Design review of an antibody Fv against a clostridial UbiC transcription regulator-associated domain-containing protein

Target sequence: MEREVQMRHMFEELTGYESRDVKLKMDGYPASPMQIVQAHMLREETVYMRDYILDERGNVKELCFHRVTNK

Starting Fv, heavy chain (HC) and light chain (LC) variable domains: VH: QVQLVQSGAEVKKPGASVKVSCKAFGYTFTLNDIHWVRQAPGQGLEWVGWIFPNNGATNYAQKFQGRVTMTRDTSISTAYMELSRLRSDDTAVYYCARVSDFKPGLDIWGQGTMVTVSS VL: DIQMTQSPSSVSASVGDRVTIACRASESVELFLNWYQQRPGKAPQLLIYAASNLASGVPSRFSGSGSGTDFTLTINSLQPEDFATYYCQQLYGNFATFGGGTKLEIK

Co-folded model of the target and the binder:
């Protein structure tokens, strides 16, 4: 129940970024909201850091997820 | 009720291109990735790539880079795969399939489109 | 690309047998390993997602296990409708790959 709600919430957040023409990337490649949510909720050994790439006006242009792993 | 319906069989000569369509029914087309998978006669499944219909983002298997283009038309809930510079070893059934809601699997598959490349 | 090696390539078995199919990834895919069943002349159907979760409508005689690089599909008490080809597939990163398949034949 809580995991499903968290997945739907993150999905809605990411689709919100896309509706504002923000590009989503994961590990250097284009990624869909569904892919990003699945990676965050189902991967056990991976932590993601968010990078917000801004345009000249300071608006978010890209939201990039970068895997951080030990070993 | 949820289904993907593909365009009909195609016969092509080497060097030509083919464009296969995949129309979605019964769900919100823009929310789920569409994958393309092919199967040569008597052979296994081979992944071609995916498209995210909402924004048209794609990733292709290295083998197909430069020869495949995946597009979509969201107004008619249809994804497309175009393969160019066809050769005889591109003869296969081409499937489209969608990724499950929040689960990492291809839960709905189209019926397949036979593409035959012969001289 | 992550390579998926599936073994055996074929197996003959009788109704009621227990059959095990293996799948190995060239690098860790964590739990992002799916299994598909394909009957002759039909599209594949999702059987197991995320290594061990049964897809909707799949009988409990099917089970999956493993994580990382080594995965197993097990069919307990084989039924006539289970004679098909089985594929593993990683869907870990931005790219997917299928195993070579295992054809399950009636003895």
């Amino acid at each position: 129940m809580e995991r499903e709600v968290q997945m739907r919430h993150m999905f809605e957040e990411l689709t919100g970024y896309e509706s504002r023409d923000v590009k989503l990337k994961m590990d250097g490649y284009p990624a869909s909201p569904m892919q990003i949510v699945q990676a965050h909720m189902l991967r056990e050994e991976t932590v993601y850091m968010r990078d917000y790439i801004l345009d000249e006006r300071g608006n978010v242009k890209e939201l990039c997820f970068h895997r951080v792993t030990n070993k | 009720q949820v289904q993907l319906v593909q365009s009909g069989a195609e016969v092509k000569k080497p060097g030509a291109s083919v464009k296969v369509s995949c129309k979605a029914f019964g769900y919100t087309f823009t929310l789920n990735d569409i994958h393309w998978v092919r199967q040569a006669p008597g052979q296994g499944l081979e992944w071609v790539g995916w498209i995210f219909p909402n924004n048209g983002a794609t990733n292709y298997a290295q083998k197909f880079q430069g020869r495949v283009t995946m597009t979509r038309d969201t107004s008619i809930s249809t994804a497309y795969m175009e393969l160019s510079r066809l050769r005889s070893d591109d003869t296969a059934v081409y499937y489209c399939a969608r990724v499950s809601d929040f689960k990492p699997g291809l839960d709905i598959w189209g019926q397949g489109t036979m593409v035959t490349v012969s001289s | 690309d992550i390579q998926m090696t599936q073994s055996p390539s074929s197996v003959s078995a009788s109704v009621g047998d227990r059959v095990t199919i293996a799948c190995r990834a060239s690098e860790s895919v964590e739990l992002f390993l799916n299994w598909y069943q394909q009957r002759p002349g039909k599209a594949p159907q999702l059987l197991i997602y995320a290594a061990s979760n049964l897809a909707s409508g799949v009988p409990s005689r099917f089970s999956g296990s493993g994580s990382g690089t080594d995965f197993t599909l097990t069919i307990n008490s084989l039924q006539p409708e289970d004679f098909a080809t089985y594929y593993c597939q990683q869907l870990y990163g931005n790219f997917a790959t299928f195993g070579g398949g295992t054809k399950l034949e009636i003895k």

The site on this UbiC transcription regulator-associated domain-containing protein is largely helical, with adjoining loops and strands. In the starting design, CDR-H3 lies against the target's hydrophobic M7, F11, M34, V37 and L42. CDR-H1 reaches F11, S32 and Q35, while CDR-H2 covers E18 and the stretch around P30 and P33. The LC meets M26 and Y29, as well as L42, R43, T46 and R67.

Binder residues carry an HC or LC prefix, and bare residues belong to the target. Numbering is sequential along each chain, not by an antibody scheme. Every structure and binding outcome here is computed, and none has been measured. Each candidate is built on and compared with the parent, the best design up to that point.

LC E30S is predicted to bind worse than the starting design. The glutamate rests against R43 and hydrogen-bonds to T46, although it also sits near the like charge of E45. Serine may be too short to reach T46, but the candidate cannot be placed reliably on the target, so its contacts offer no test of that idea.

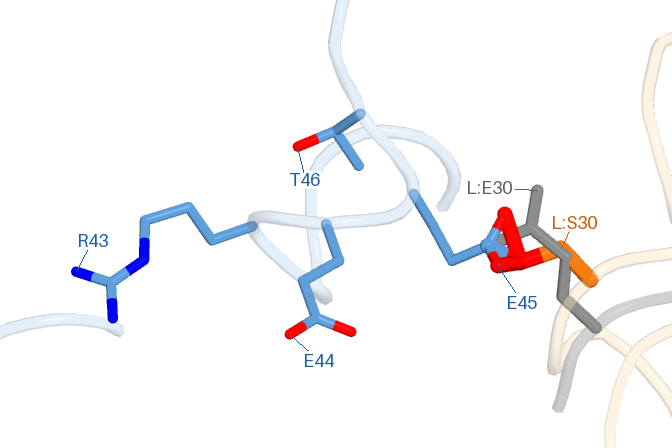
LC E30S beside target R43, E44, E45 and T46, with the old side chain in gray, the new one in orange and target residues in blue. Here and below, any dashes link polar atoms that lie close in one sampled model; the text counts only contacts that most of the models share.

With LC F95H, computed binding goes down. The phenylalanine in CDR-L3 lies against Y29, and a smaller, more polar histidine plausibly makes a poorer partner for that ring. The prediction settles on no dependable arrangement for this candidate, and the parent stays.

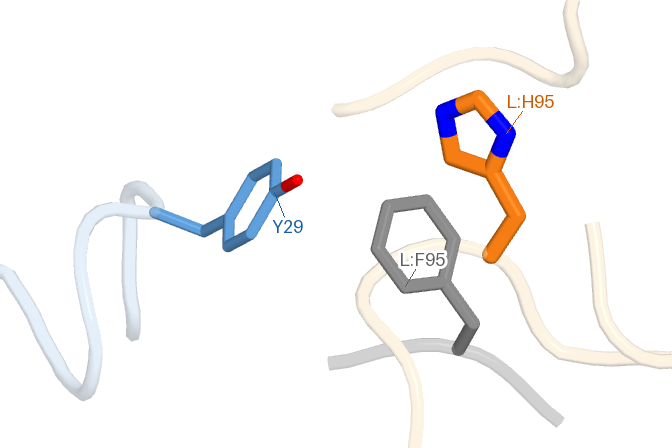
LC F95H next to target Y29.

HC V99E ranks lower. The valine in CDR-H3 only grazes Q38, so there is little direct contact to lose, and the glutamate's placement is uncertain. One possible cost is a charge introduced where the loop approaches a largely nonpolar surface.

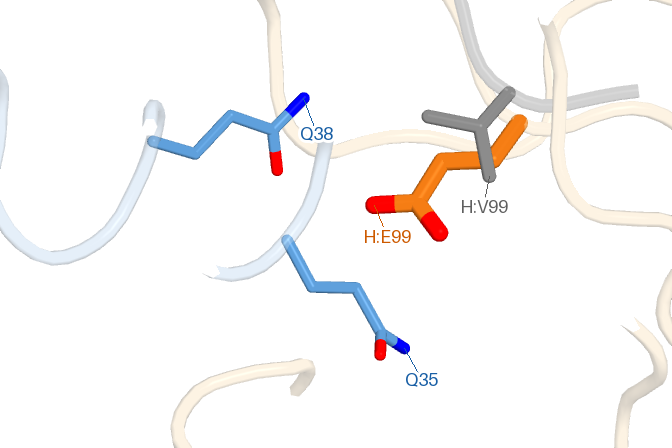
HC V99E with target Q35 and Q38.

HC F52Y is predicted to bind far better and becomes the parent. The CDR-H2 ring keeps its place against E18, S32 and P33, and the added hydroxyl hydrogen-bonds to E18, while HC N55 loses its own bond to that residue. The LC also adjusts, trading packing on R43 for contacts with A39 and E44. The gain may reflect this wider resettling as well as the new bond.

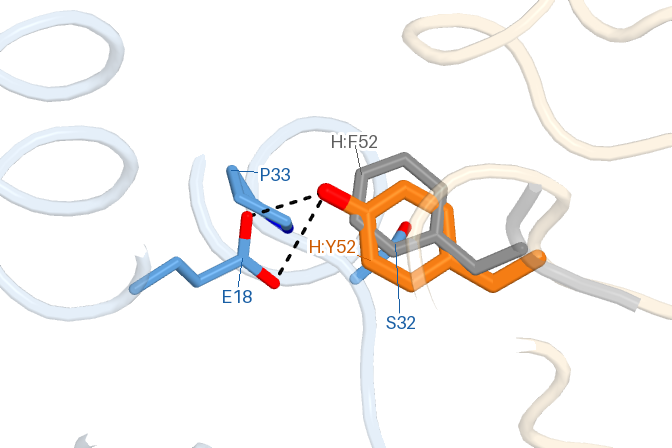
HC F52Y among target E18, S32 and P33.

The modelled interface improves with HC D101L, which is carried forward. Where aspartate scarcely reaches M34, leucine nestles against F11, M34 and V37, and its backbone hydrogen-bonds to Q38. HC F102 gives up F11 and M34, and HC K103 loses its backbone bond to Q38. Covering this hydrophobic patch with a nonpolar side chain, with no carboxylate beside it, is the likely benefit.

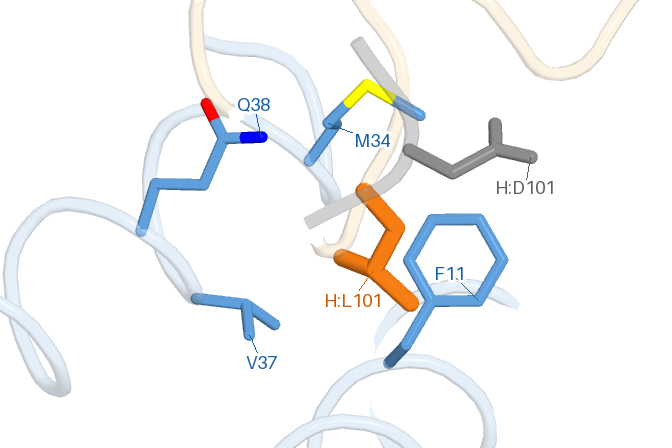
HC D101L with target F11, M34, V37 and Q38.

LC Y92W leaves computed binding about level and is not adopted here. The CDR-L3 tyrosine hydrogen-bonds to T46 and leans on R67. Tryptophan lies against both and hydrogen-bonds to Y48 instead, which looks like an even exchange.

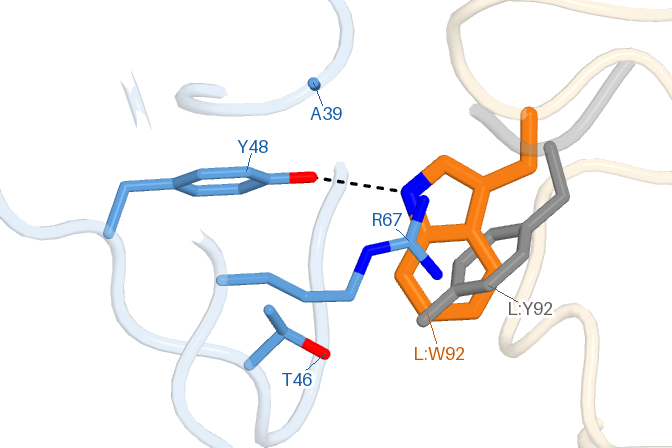
LC Y92W near target A39, T46, Y48 and R67.

HC L31V + HC D33M + HC N54Y ranks far lower. Valine keeps the contact with F11. Methionine rests on Q35 but lacks the aspartate's hydrogen bond to S32, and tyrosine bonds to the backbone of E18 and S19 in place of the asparagine's bond to E18. HC W50 also comes away from A31, S32 and Q35. Disruption around S32 is a reasonable suspect, though no single edit can be blamed.

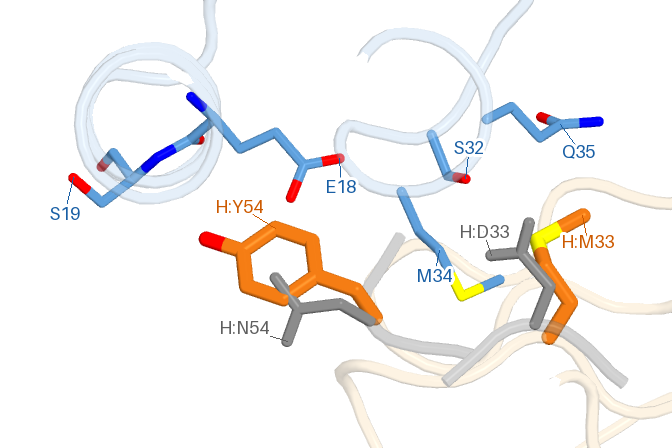
HC D33M and HC N54Y with target E18, S19, S32, M34 and Q35.

LC N94P is predicted to bind about as well as the parent, which is retained. Proline preserves the contact with Y29 but cannot make the asparagine's hydrogen bond to the M26 backbone. Either that bond matters little, or new contacts elsewhere offset it, including one from the LC Y92 backbone to R67.

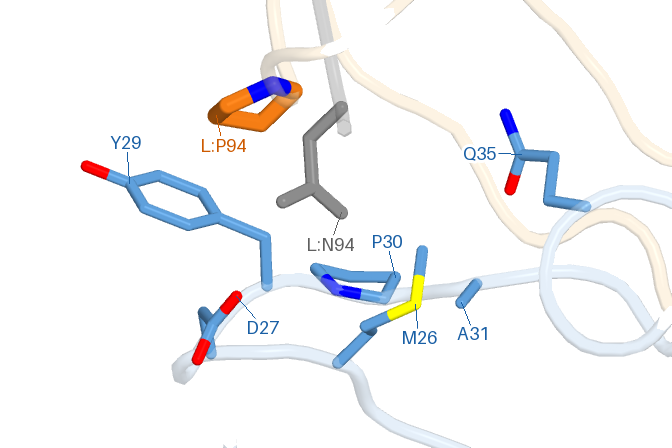
LC N94P with target M26, D27, Y29, P30, A31 and Q35.

Computed binding goes down with HC F102R + LC E30D + LC G93R. The CDR-H3 phenylalanine spans E4, M7 and R8, whereas arginine touches only E4. LC D30 keeps the glutamate's hydrogen bonds along E44 to T46. LC R93, replacing a glycine with almost no contact, forms a salt bridge to D27 but comes close to the positive R67. Lost aromatic packing or charge repulsion could outweigh the new bridge; their effects are not separated.

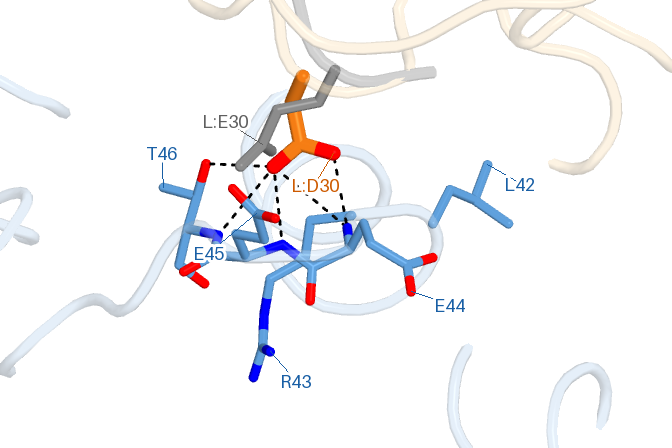
LC E30D beside target L42, R43, E44, E45 and T46.

Under HC Y52E + HC T58D + HC L101P, the modelled interface deteriorates. Glutamate loses the tyrosine's hold on E18 and P33 and puts a negative charge next to E18. Proline makes no stable contact where leucine covered F11, M34 and V37. HC position 58 only brushes P30 with either side chain, so the other two edits are the likelier causes.

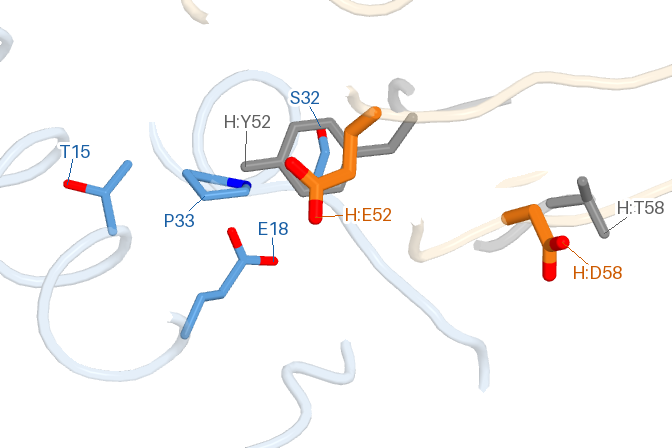
HC Y52E and HC T58D with target T15, E18, S32 and P33.

LC E30W is predicted to bind worse. Tryptophan still lies against R43, but the glutamate's hydrogen bonds to T46 and to the backbone of E44, E45 and T46 disappear. Neighbouring LC L31 also leaves E44. A carboxylate can accept bonds from backbone amides, and a bulky indole seems a poor fit for the same spot.

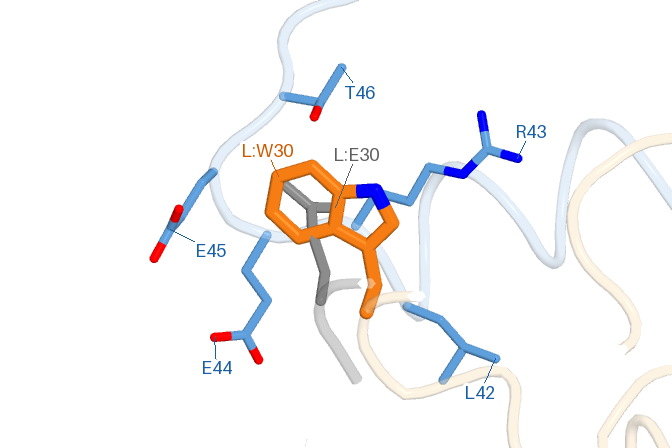
LC E30W beside target L42, R43, E44, E45 and T46.

Computed binding goes up with HC Y52F + HC N55Y + LC Y92W, and all three edits pass into the new parent. Phenylalanine gives up the hydroxyl bond to E18 but adds F11 and T15 to its packing. HC Y55 bonds to E18 through its backbone, lies along E18, S19 and D21, and hydrogen-bonds to D21, reaching further than the asparagine did. LC W92 swaps a hydrogen bond to T46 for packing and adds a backbone bond to R67. Since the tryptophan was neutral alone and tyrosine was earlier favored at HC position 52, HC Y55 is a plausible source of the gain, but only the combination is tested.

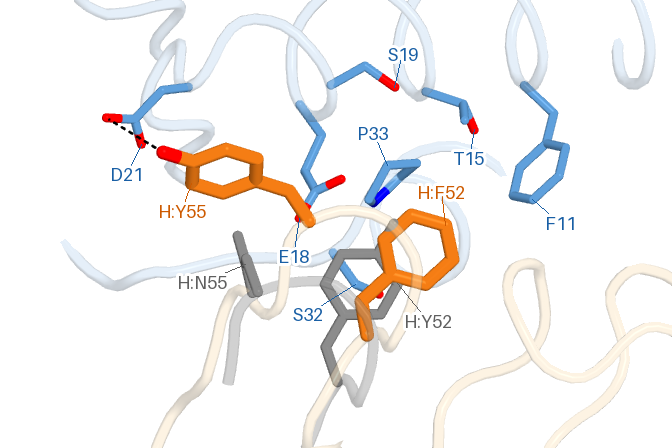
HC Y52F and HC N55Y with target F11, T15, E18, S19, D21, S32 and P33.

LC E30S + LC L31K + LC N94G ranks about the same and is not kept. The hydrogen bonds along E44 to T46, the leucine's contact with E44 and the asparagine's contact with Y29 all go, and the replacements hardly reach the target. The contacts do not explain why this costs so little, although removing a negative charge near E45 may compensate. LC E30S alone ranked lower in the starting design, so its effect appears to depend on context.

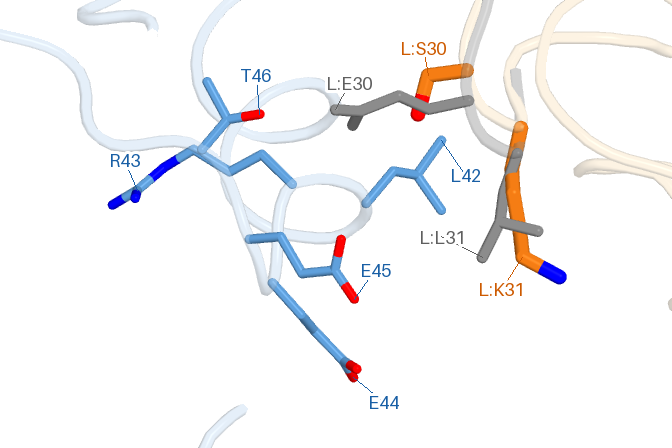
LC E30S and LC L31K near target L42, R43, E44, E45 and T46.

With HC D33F + HC N54Y + HC Y55H, the modelled interface deteriorates sharply. Phenylalanine touches F11 and M34 but offers no hydrogen bond to S32. Tyrosine finds no lasting contact where asparagine bonded to E18 and S19, and histidine rests on T15, away from E18, S19 and D21. The binder shifts on the target, suggesting that these polar contacts together help set its position.

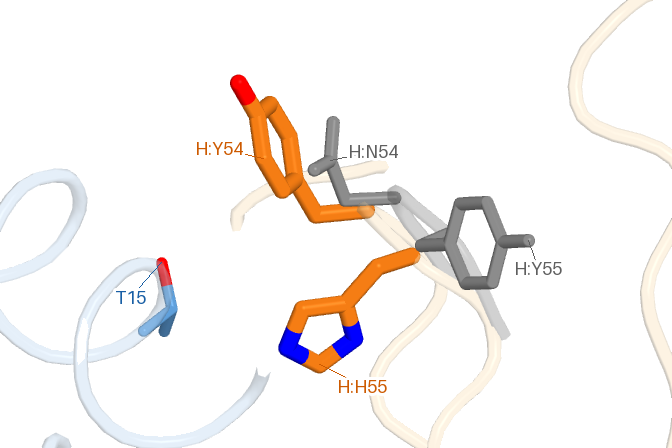
HC Y55H and HC N54Y near target T15, with the old binder laid onto the new pose.

HC D33S + HC F52Y + HC G56P is predicted to bind far worse. In the parent, the aspartate bonds to S32, the phenylalanine sits among F11, T15, E18, S32 and P33, and the glycine backbone bonds to E18. No trustworthy complex emerges to show the new contacts. Tyrosine has already worked at HC position 52, so suspicion falls more on shortening HC D33 or on proline, which restricts the loop and has no amide hydrogen.

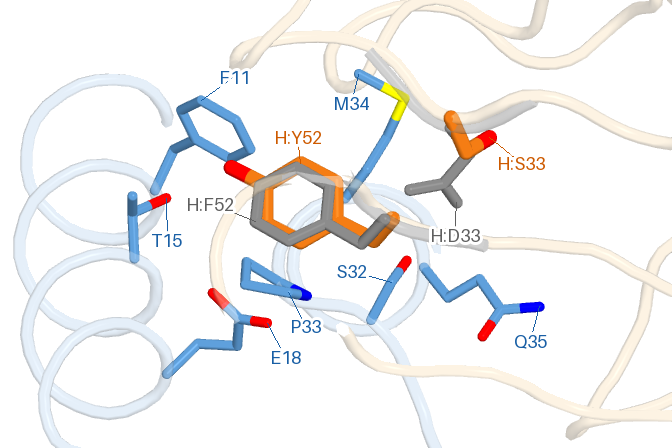
HC F52Y and HC D33S, laid onto the parent's pose, with target F11, T15, E18, S32, P33, M34 and Q35.

Computed binding drops steeply with HC L101D. The leucine's packing against F11, M34 and V37 shrinks to a glancing contact with M34. HC F102 picks up F11 and M34 again, evidently without making up the loss. This single reversal supports a preference for a hydrophobic side chain here in a second background.

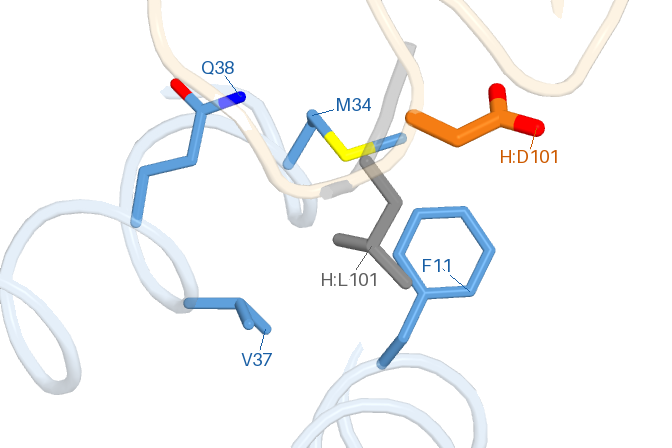
HC L101D with target F11, M34, V37 and Q38.

HC D33L + HC T58F + HC S100I ranks far below the parent. Leucine cannot reproduce the aspartate's bond to S32, phenylalanine replaces a threonine that only skims P30, and isoleucine adds bulk where the serine backbone bonds to Q38. Lost polarity or crowding could be responsible, but the modelled complex is too uncertain to tell.

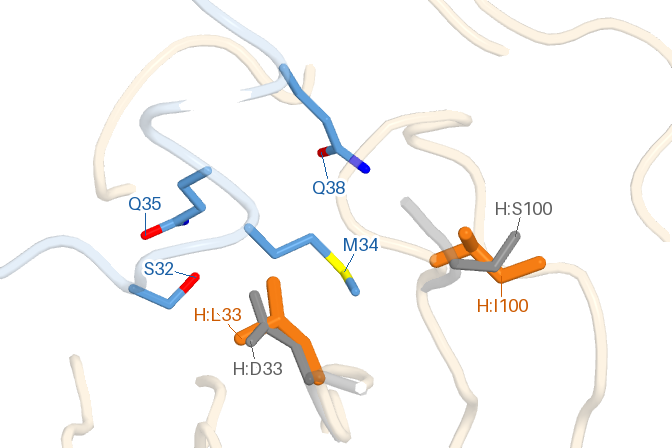
HC D33L and HC S100I, laid onto the parent's pose, with target S32, M34, Q35 and Q38.

The best design overall differs from the start by HC N55Y + HC D101L + LC Y92W, with HC position 52 back at phenylalanine. It is predicted to bind far better than the start, and its interface is modelled with confidence.

Its sequence: VH: QVQLVQSGAEVKKPGASVKVSCKAFGYTFTLNDIHWVRQAPGQGLEWVGWIFPNYGATNYAQKFQGRVTMTRDTSISTAYMELSRLRSDDTAVYYCARVSLFKPGLDIWGQGTMVTVSS VL: DIQMTQSPSSVSASVGDRVTIACRASESVELFLNWYQQRPGKAPQLLIYAASNLASGVPSRFSGSGSGTDFTLTINSLQPEDFATYYCQQLWGNFATFGGGTKLEIK

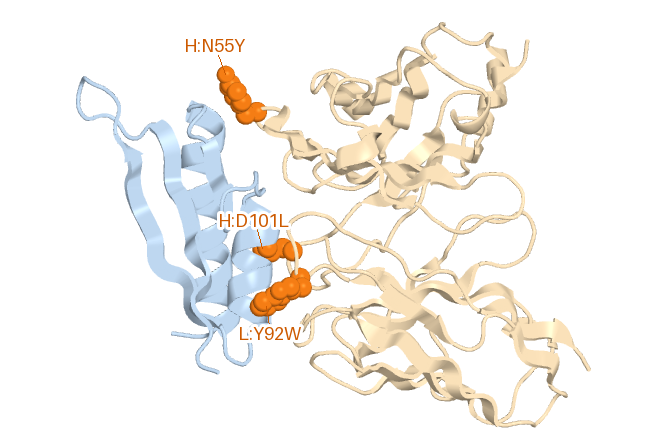
The whole final complex, with the target in pale blue, the binder in pale orange and side chains that differ from the start as orange spheres.

The predictions most clearly favor hydrophobic cover over F11, M34 and V37, supplied by leucine at HC position 101, with HC F102 extending the contact to M7 and M41. They also favor aromatic rings in CDR-H2. HC position 52 sits against E18, S32 and P33, where tyrosine is far better in the starting background and phenylalanine serves alongside HC Y55, which reaches S19 and D21. The polar contacts from HC D33 to S32 and from HC N54 to E18 look worth preserving. Every candidate replacing either ranks far lower, although each carries other edits too.

On the LC side, the predictions favor phenylalanine over histidine at position 95 against Y29, and accept tyrosine or tryptophan at position 92 against T46 and R67. An acidic residue at LC position 30 engages the backbone from E44 to T46, though it is not needed in every background, and LC position 94 tolerates change. They argue against acidic residues at HC positions 99 and 101 and tryptophan at LC position 30. On the weaker evidence of combined edits, they also discourage glutamate at HC position 52 beside E18, arginine at HC position 102 or LC position 93, and proline at HC positions 56 and 101.